Mutating a minibinder against the methyltransferase RsmD

The target is RsmD from Actinomycetota, the enzyme that methylates guanine 966 of 16S ribosomal RNA. The site of interest combines loops near its N-terminus with one face of a neighbouring helix.

Target sequence: MRIVAGRFGGRRLVAPPGRATRPTSDRVREALFSILGPLDGERVLDLFAGSGALGLEALSRGAASATLVERAPGALRALRANVEALGAPAEVVAADARSFLRSAREQGAEYDLVFLDPPYRAASGLGRDLELEPVLAAGARVVAESDRRSPLDLSLPVTDERRYGDTLIRIHTLP

Starting binder, 63 residues: MKLTQEEIEQKTFTRAGKIAFEVYDALEAKGLVEKFLKDDDDFNGFVAYLFEAMLAQYYKENN

Predicted starting complex, target first:
């Protein structure tokens, strides 16, 4: 898998071992970032970072910052290796996504673009359990990747929806 | 200063990844990538192989 465009474009990423962390395909990432448009100045949060493909792509395309949250040891090893190999100014946080959000809320952190790409299908209740709104800046976008048969249930308005085989991508916007 | 097992594994994995990228670049320059490292499964399998071998060597030398 590769970063598609920007300052790291063409750079290969290592993947975490096993099936628990499946990266979005290069083609799907290309399509997604075309929809998202320019990212200059955006503060990015990747709550299930895996290899870091989404958050690192955003940094490559001009995002102001990326916070990459991951809890799985194998995924963290790949994530940290990729960040080091790219020399990327990303913050890696070894934490559970819900615990991270509680801490970020308490610290008054705000994000403009949030990625939710949880590992496969225990995700149907996850959207109700995540407290995203307190850490969203005005006009923030939340990109939810899920299996089309079990969409993530977020209370934010859906402003774009795309399907790529069995993968459903929704973009939610905080008004 | 004593490294934890997790710190040793991280450093070893990062180094395995760097070596694998260097090997990939050398094969690409010779037109041999498709023969030896044609897809992501081959590449990540090679990284995993290097990681395990290098980790085993580390423990042998520091035993």
């Amino acid at each position: 898998m590769r970063i598609v465009a920007g300052r790291f474009g063409g750079r290969r990423l290592v993947a975490p071992p096993g099936r628990a962390t499946r990266p979005t395909s290069d083609r799907v990432r290309e399509a997604l970032f075309s929809i998202l448009g320019p990212l200059d100045g955006e503060r990015v949060l990747d709550l299930f970072a895996g290899s870091g493909a989404l958050g690192l792509e955003a940094l490559s395309r001009g995002a102001a910052s990326a916070t990459l949250v991951e809890r799985a040891p194998g995924a963290l090893r790949a994530l940290r290796a990729n960040v080091e190999a790219l020399g990327a100014p990303a913050e890696v946080v070894a934490a559970d996504a819900r615990s991270f959000l509680r801490s970020a809320r308490e610290q008054g952190a705000e994000y403009d673009l949030v990625f939710l790409d949880p590992p496969y299908r225990a995700a149907s209740g996850l959207g109700r359990d995540l407290e995203l709104e307190p850490v969203l800046a005005a006009g923030a976008r939340v990109v939810a990747e899920s299996d089309r048969r079990s969409p993530l249930d977020l209370s934010l308005p859906v402003t774009d929806e795309r399907r790529y085989g069995d993968t459903l991508i929704r973009i939610h916007t905080l008004p | 200063m004593k490294l934890t097992q997790e710190e040793i594994e991280q450093k070893t994995f990062t180094r395995a990844g760097k070596i694998a990228f260097e090997v990939y670049d050398a094969l690409e320059a010779k037109g041999l990538v498709e023969k030896f490292l044609k897809d992501d499964d081959d590449f990540n399998g090679f990284v995993a192989y290097l990681f395990e071998a290098m980790l085993a060597q580390y423990y042998k030398e520091n035993n």

Every structure and binding effect described here is predicted by computation, not measured. Each candidate is made from the baseline, the best design so far, and compared with it.

1. If the binder carried K18->V and Y24->E, would its binding get stronger? Prediction: No, binding would stay about the same. Both mutations lie in binder helix 1. Neither version can be placed reliably on the target, so there are no contacts to compare, and the starting design remains the baseline.

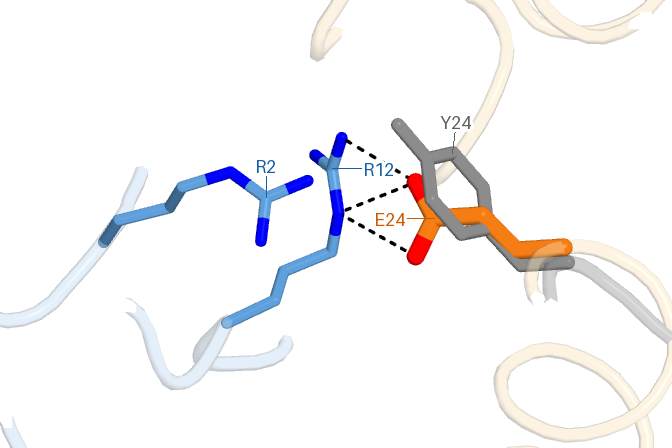
Y24->E beside target R2 and R12, with the old side chain gray, the new one orange and target residues blue. Each close-up shows one of several predicted models, with close polar atoms joined by dashes; only those that persist from model to model count as bonds in the text.

2. Does the variant with G17->F and K18->Y enhance binding? Prediction: Yes, it enhances binding. The binder now adopts a defined position, with F17 in helix 1 resting against target V14, A81 and A85, and Y18 against target A85. The rings plausibly cover a patch of small nonpolar side chains, though their separate shares are unclear. Both mutations carry forward.

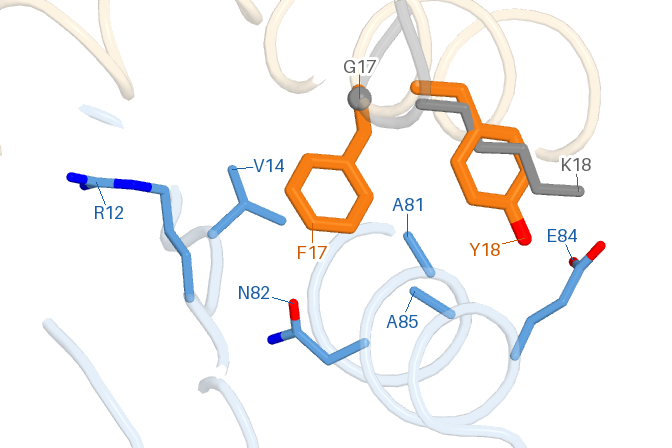
G17->F and K18->Y with target R12, V14, A81, N82, E84 and A85.

3. Does the variant with E9->Q and F17->W retain less affinity than the baseline? Prediction: Yes, far less. In the baseline, E9 in helix 1 forms a salt bridge with target R77, and F17 covers the nonpolar patch. The candidate has no reliable placement. Glutamine lacks the charge and tryptophan may be too bulky, so either could be responsible. Neither is kept.

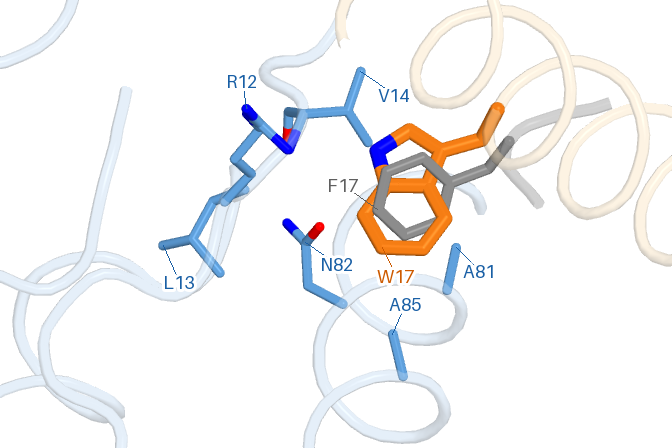
F17->W among target R12, L13, V14, A81, N82 and A85.

4. Weaker or stronger: the binder with Y24->D and V47->I? Prediction: Much weaker. Binder Y24 lies against target R12 and hydrogen-bonds to it, while V47 in helix 3 meets target V14. With the mutations, the binding geometry becomes uncertain. Aspartate may be too short to replace the ring, or isoleucine may crowd its neighbours. The baseline stands.

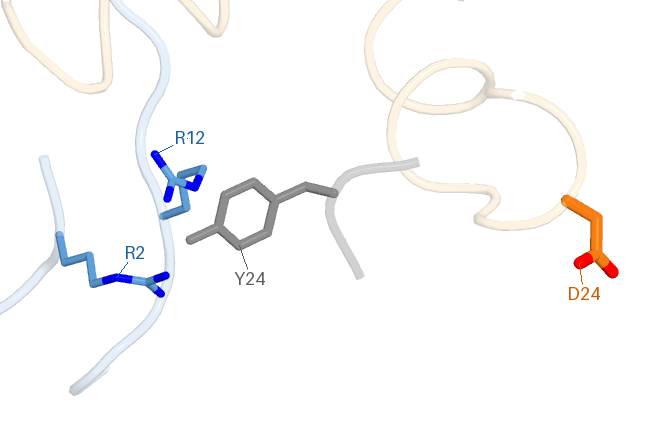
Y24->D near target R2 and R12, with the variant superimposed on the earlier design's pose.

5. If the binder carried V23->I, would its binding get stronger? Prediction: No, it would stay about the same. Neither side chain at this helix 1 position keeps contact with the target. Elsewhere, binder F21 gains contact with target R12 while binder F17 loses target A81 and A85, shifts that may cancel out. V23 stays.

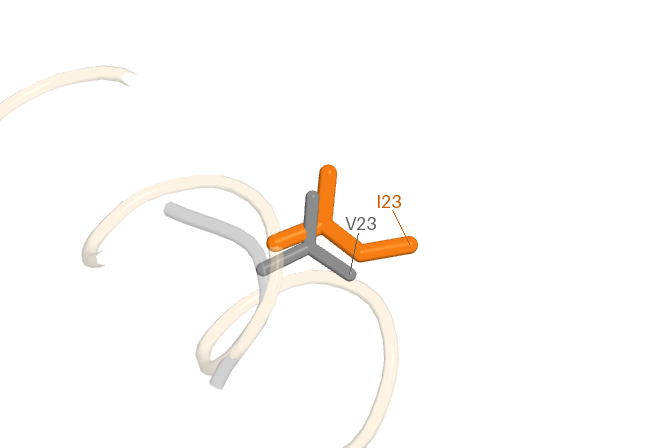
V23->I, with no target residue close enough to draw.

6. Does the F13->V variant enhance binding? Prediction: No, it greatly reduces binding. F13 in helix 1 spans both parts of the site, touching V14 in the target's loop and R77, A78 and A81 in its helix. With valine, the binder has no convincing position. A small nonpolar side chain probably cannot bridge that distance, and F13 is retained.

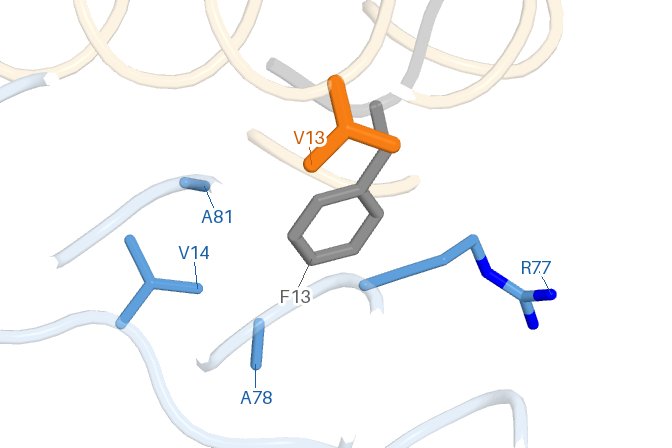
F13->V with target V14, R77, A78 and A81.

7. Does the variant with F17->Y and Y18->N retain less affinity than the baseline? Prediction: Yes, it retains less. The baseline's two rings together cover target V14, A81 and A85, whereas the candidate cannot be placed with confidence. Both mutations add polarity, which likely suits this nonpolar surface poorly. Both are dropped.

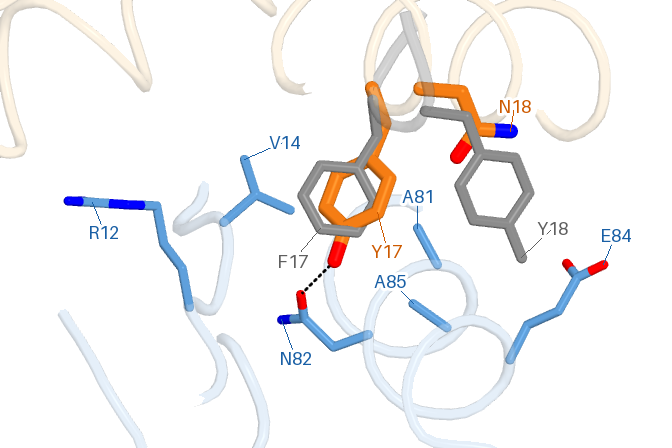
F17->Y and Y18->N with target R12, V14, A81, N82, E84 and A85.

8. Weaker or stronger: the binder with Y18->K and F51->L? Prediction: Far weaker. Binder Y18 sits against target A85, and F51 in helix 3 against target R77. Without these rings no dependable arrangement emerges, even with F17 present. Lost aromatic packing at either position could explain this, and the baseline is unchanged.

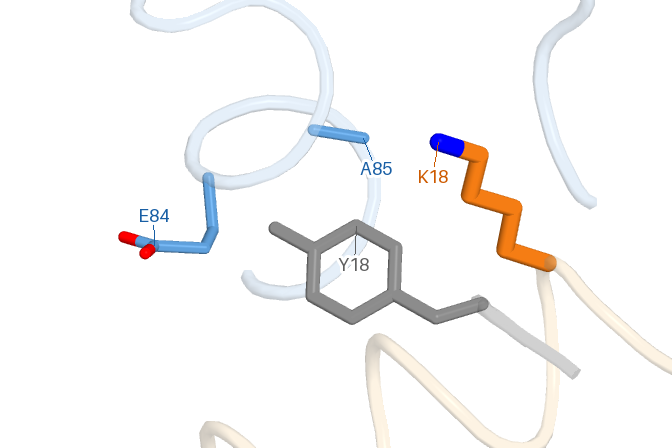
Y18->K beside target E84 and A85.

9. If the binder carried L37->F, would its binding get stronger? Prediction: Yes, it would get stronger. This binder loop position makes no lasting target contact before or after. Binder F21 picks up target R12, and binder F43 loses target V14. These shifts do not clearly explain the gain, which may be indirect. F37 joins the baseline.

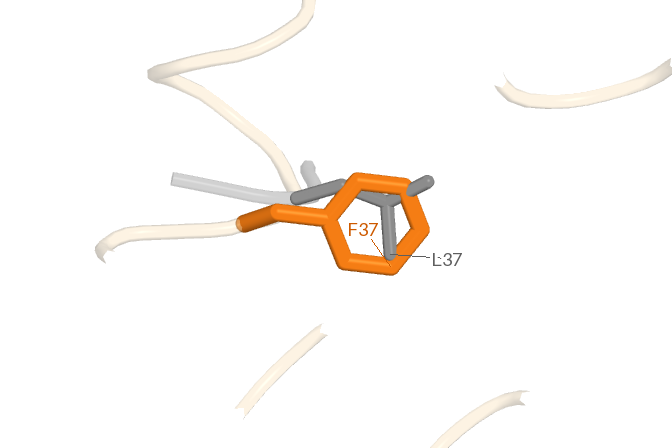
L37->F, with the old binder superimposed on the new pose and no target residue near enough to draw.

10. Does the E28->W variant enhance binding? Prediction: No, it sharply reduces binding. E28 in helix 1 only grazes target R2, yet tryptophan leaves the binder's position unresolved. So slight a contact hardly explains the loss, although a negative charge may suit this arginine-bearing region better than a large ring. E28 stays.

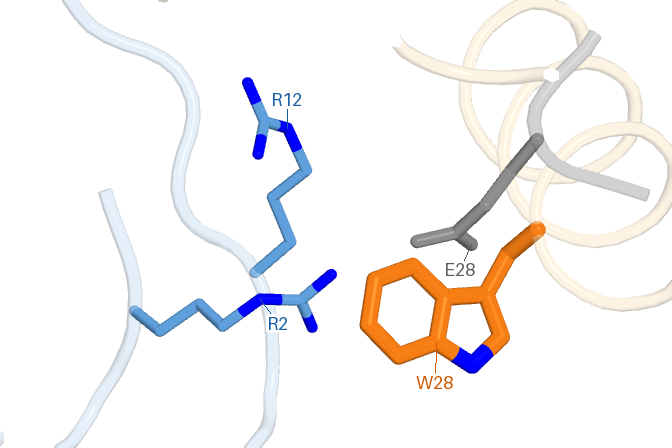
E28->W near target R2 and R12.

11. Does the variant with E28->K and D40->Y retain less affinity than the baseline? Prediction: Yes, much less. Binder E28 lies near target R2, and D40 in helix 3 hydrogen-bonds to the backbone of target M1. The candidate has no trustworthy placement. Lysine may repel the arginine, and tyrosine may disrupt the hydrogen bond. Neither is adopted.

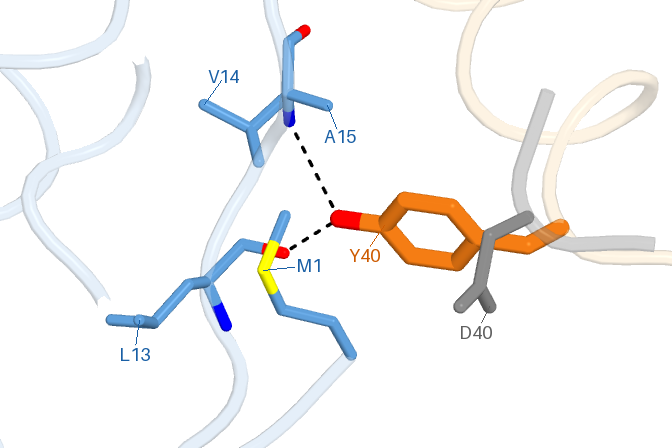
D40->Y with target M1, L13, V14 and A15.

12. Weaker or stronger: the binder with D41->L? Prediction: Much weaker. D41 in helix 3 only brushes target P17 and G18, but with leucine the binder no longer settles into a clear position. The contacts leave the size of the loss unexplained, though a polar group may be preferred beside the loop's backbone. D41 remains.

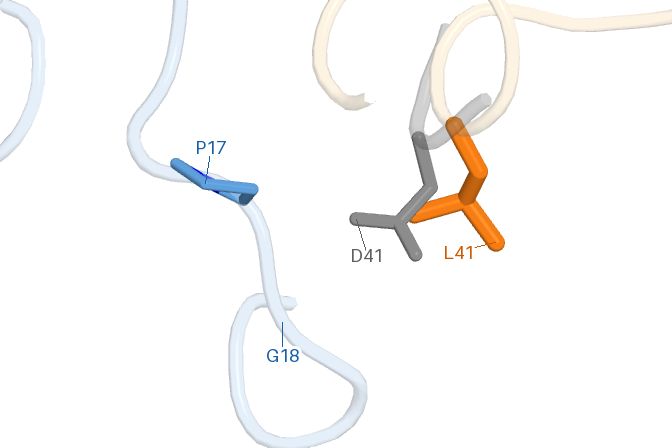
D41->L beside target P17 and G18.

13. If the binder carried F17->V and F21->W, would its binding get stronger? Prediction: No, it would be about the same. Binder V17 keeps target V14 but gives up A81 and A85. W21, a turn along binder helix 1, touches target R12 and V14 as F21 does. Binder Y24 and V47 lose their packing against target R12 and V14, respectively. The larger residue may compensate for the smaller, but neither carries forward.

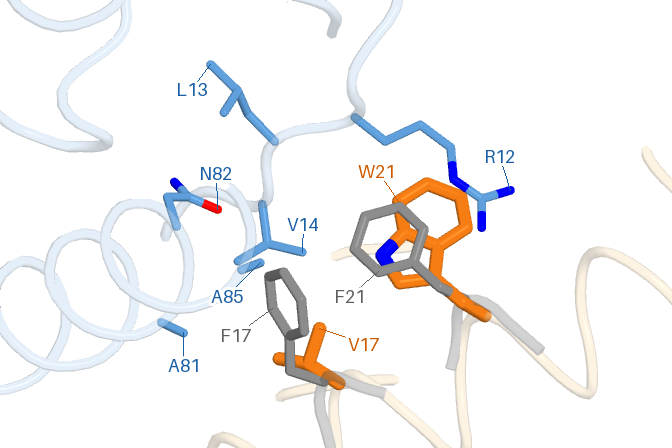
F17->V and F21->W with target R12, L13, V14, A81, N82 and A85.

14. Does the F17->G variant enhance binding? Prediction: No, it greatly reduces binding. Glycine keeps none of the ring's contacts with target V14, A81 and A85, and binder V47 also loses target V14. This reversal isolates one mutation from candidate 2 and suggests that the patch needs a side chain to cover it. Glycine may also loosen the helix. F17 is kept.

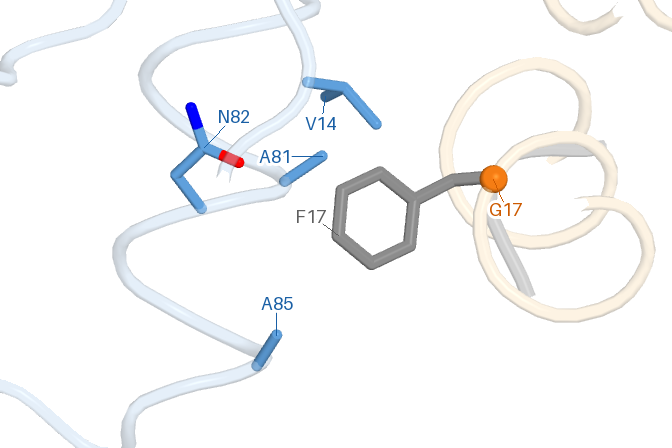
F17->G with target V14, A81, N82 and A85.

15. Does the G45->S variant retain less affinity than the baseline? Prediction: No, it holds more. Either residue at this helix 3 position only skims target P17, so contacts do not account for the gain. Serine is less flexible than glycine and may steady the helix. S45 enters the baseline.

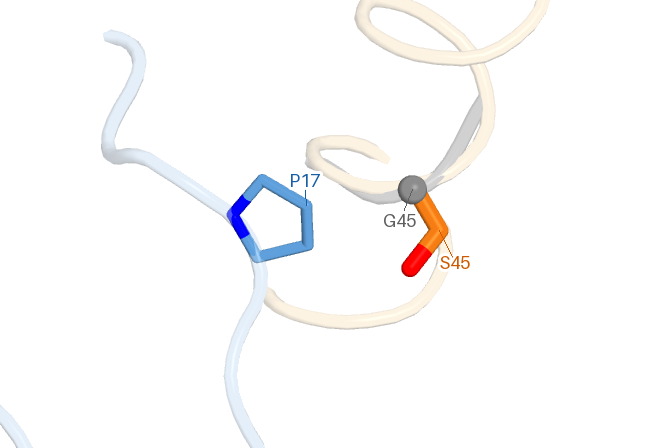
G45->S beside target P17.

16. Weaker or stronger: the binder with F21->M and V23->I? Prediction: Stronger. Binder F21 presses against target R12 and V14, whereas M21 scarcely reaches R12, and position 23 still makes no stable contact. However, binder F13, T14 and F17 gain contacts with target V14, A81 and L13, respectively. Flexible methionine may let helix 1 seat better. V23->I alone is neutral on an earlier baseline, which points toward M21 or the combination. Both are kept.

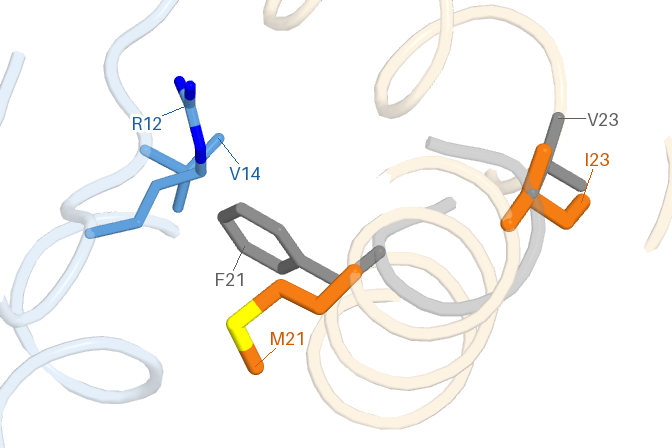
F21->M and V23->I with target R12 and V14.

17. If the binder carried Q10->M and F17->M, would its binding get stronger? Prediction: No, it would weaken instead. M10 in helix 1 keeps the packing against target R77 and R80 and adds A81, but cannot make glutamine's hydrogen bond to the R77 backbone. Binder M17 holds target V14 and A81 but loses L13. Binder T14, D40 and F43 also lose packing against target A81, M1 and V14, respectively. The missing hydrogen bond or the missing ring could be the cause, and the baseline stands.

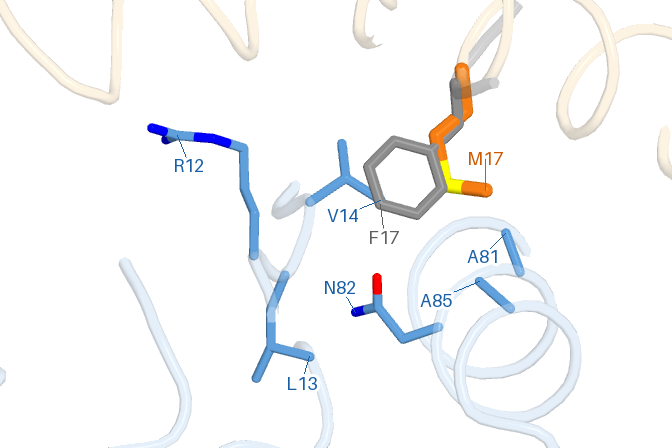
F17->M among target R12, L13, V14, A81, N82 and A85.

The best design is candidate 16, carrying G17->F, K18->Y, F21->M, V23->I, L37->F and G45->S. It has a confidently modelled interface and is predicted to bind far better than the start.

Final sequence: MKLTQEEIEQKTFTRAFYIAMEIYDALEAKGLVEKFFKDDDDFNSFVAYLFEAMLAQYYKENN

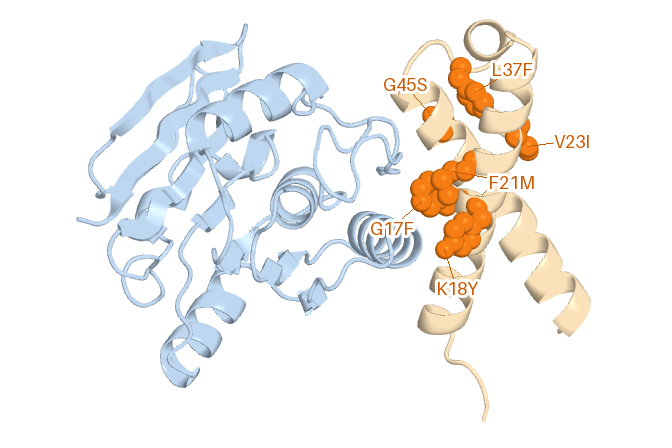
The final complex, with the target pale blue, the binder pale orange and side chains that differ from the start as orange spheres.

The predictions favor a nonpolar centre on binder helix 1, where aromatic F13, F17 and Y18, helped by T14, cover target L13, V14, A78, A81 and A85. From helix 3, binder F43 and V47 add to the packing on target V14, while A48 meets target P17 and F51 meets target R77.

Around this centre, they favor acidic and hydrogen-bonding side chains. Binder E6, E9 and D40 form salt bridges with target R80, R77 and R12, respectively, and binder Y24 hydrogen-bonds to that same R12. Binder Q10, D40, D41 and N44 bond to the target backbone at R77, M1, G18 and A15, in that order. Away from the main contacts, the favored binder residues are F37, S45 and the pair M21 and I23.

The clearest things to avoid in the binder are shrinking F13, removing the side chain at position 17, and replacing E28 or D41 with a bulky nonpolar residue. Candidates that make positions 17 and 18 more polar, or give up E9, Q10, Y24, D40 or F51, are also predicted to bind less well, though that evidence comes only from paired mutations.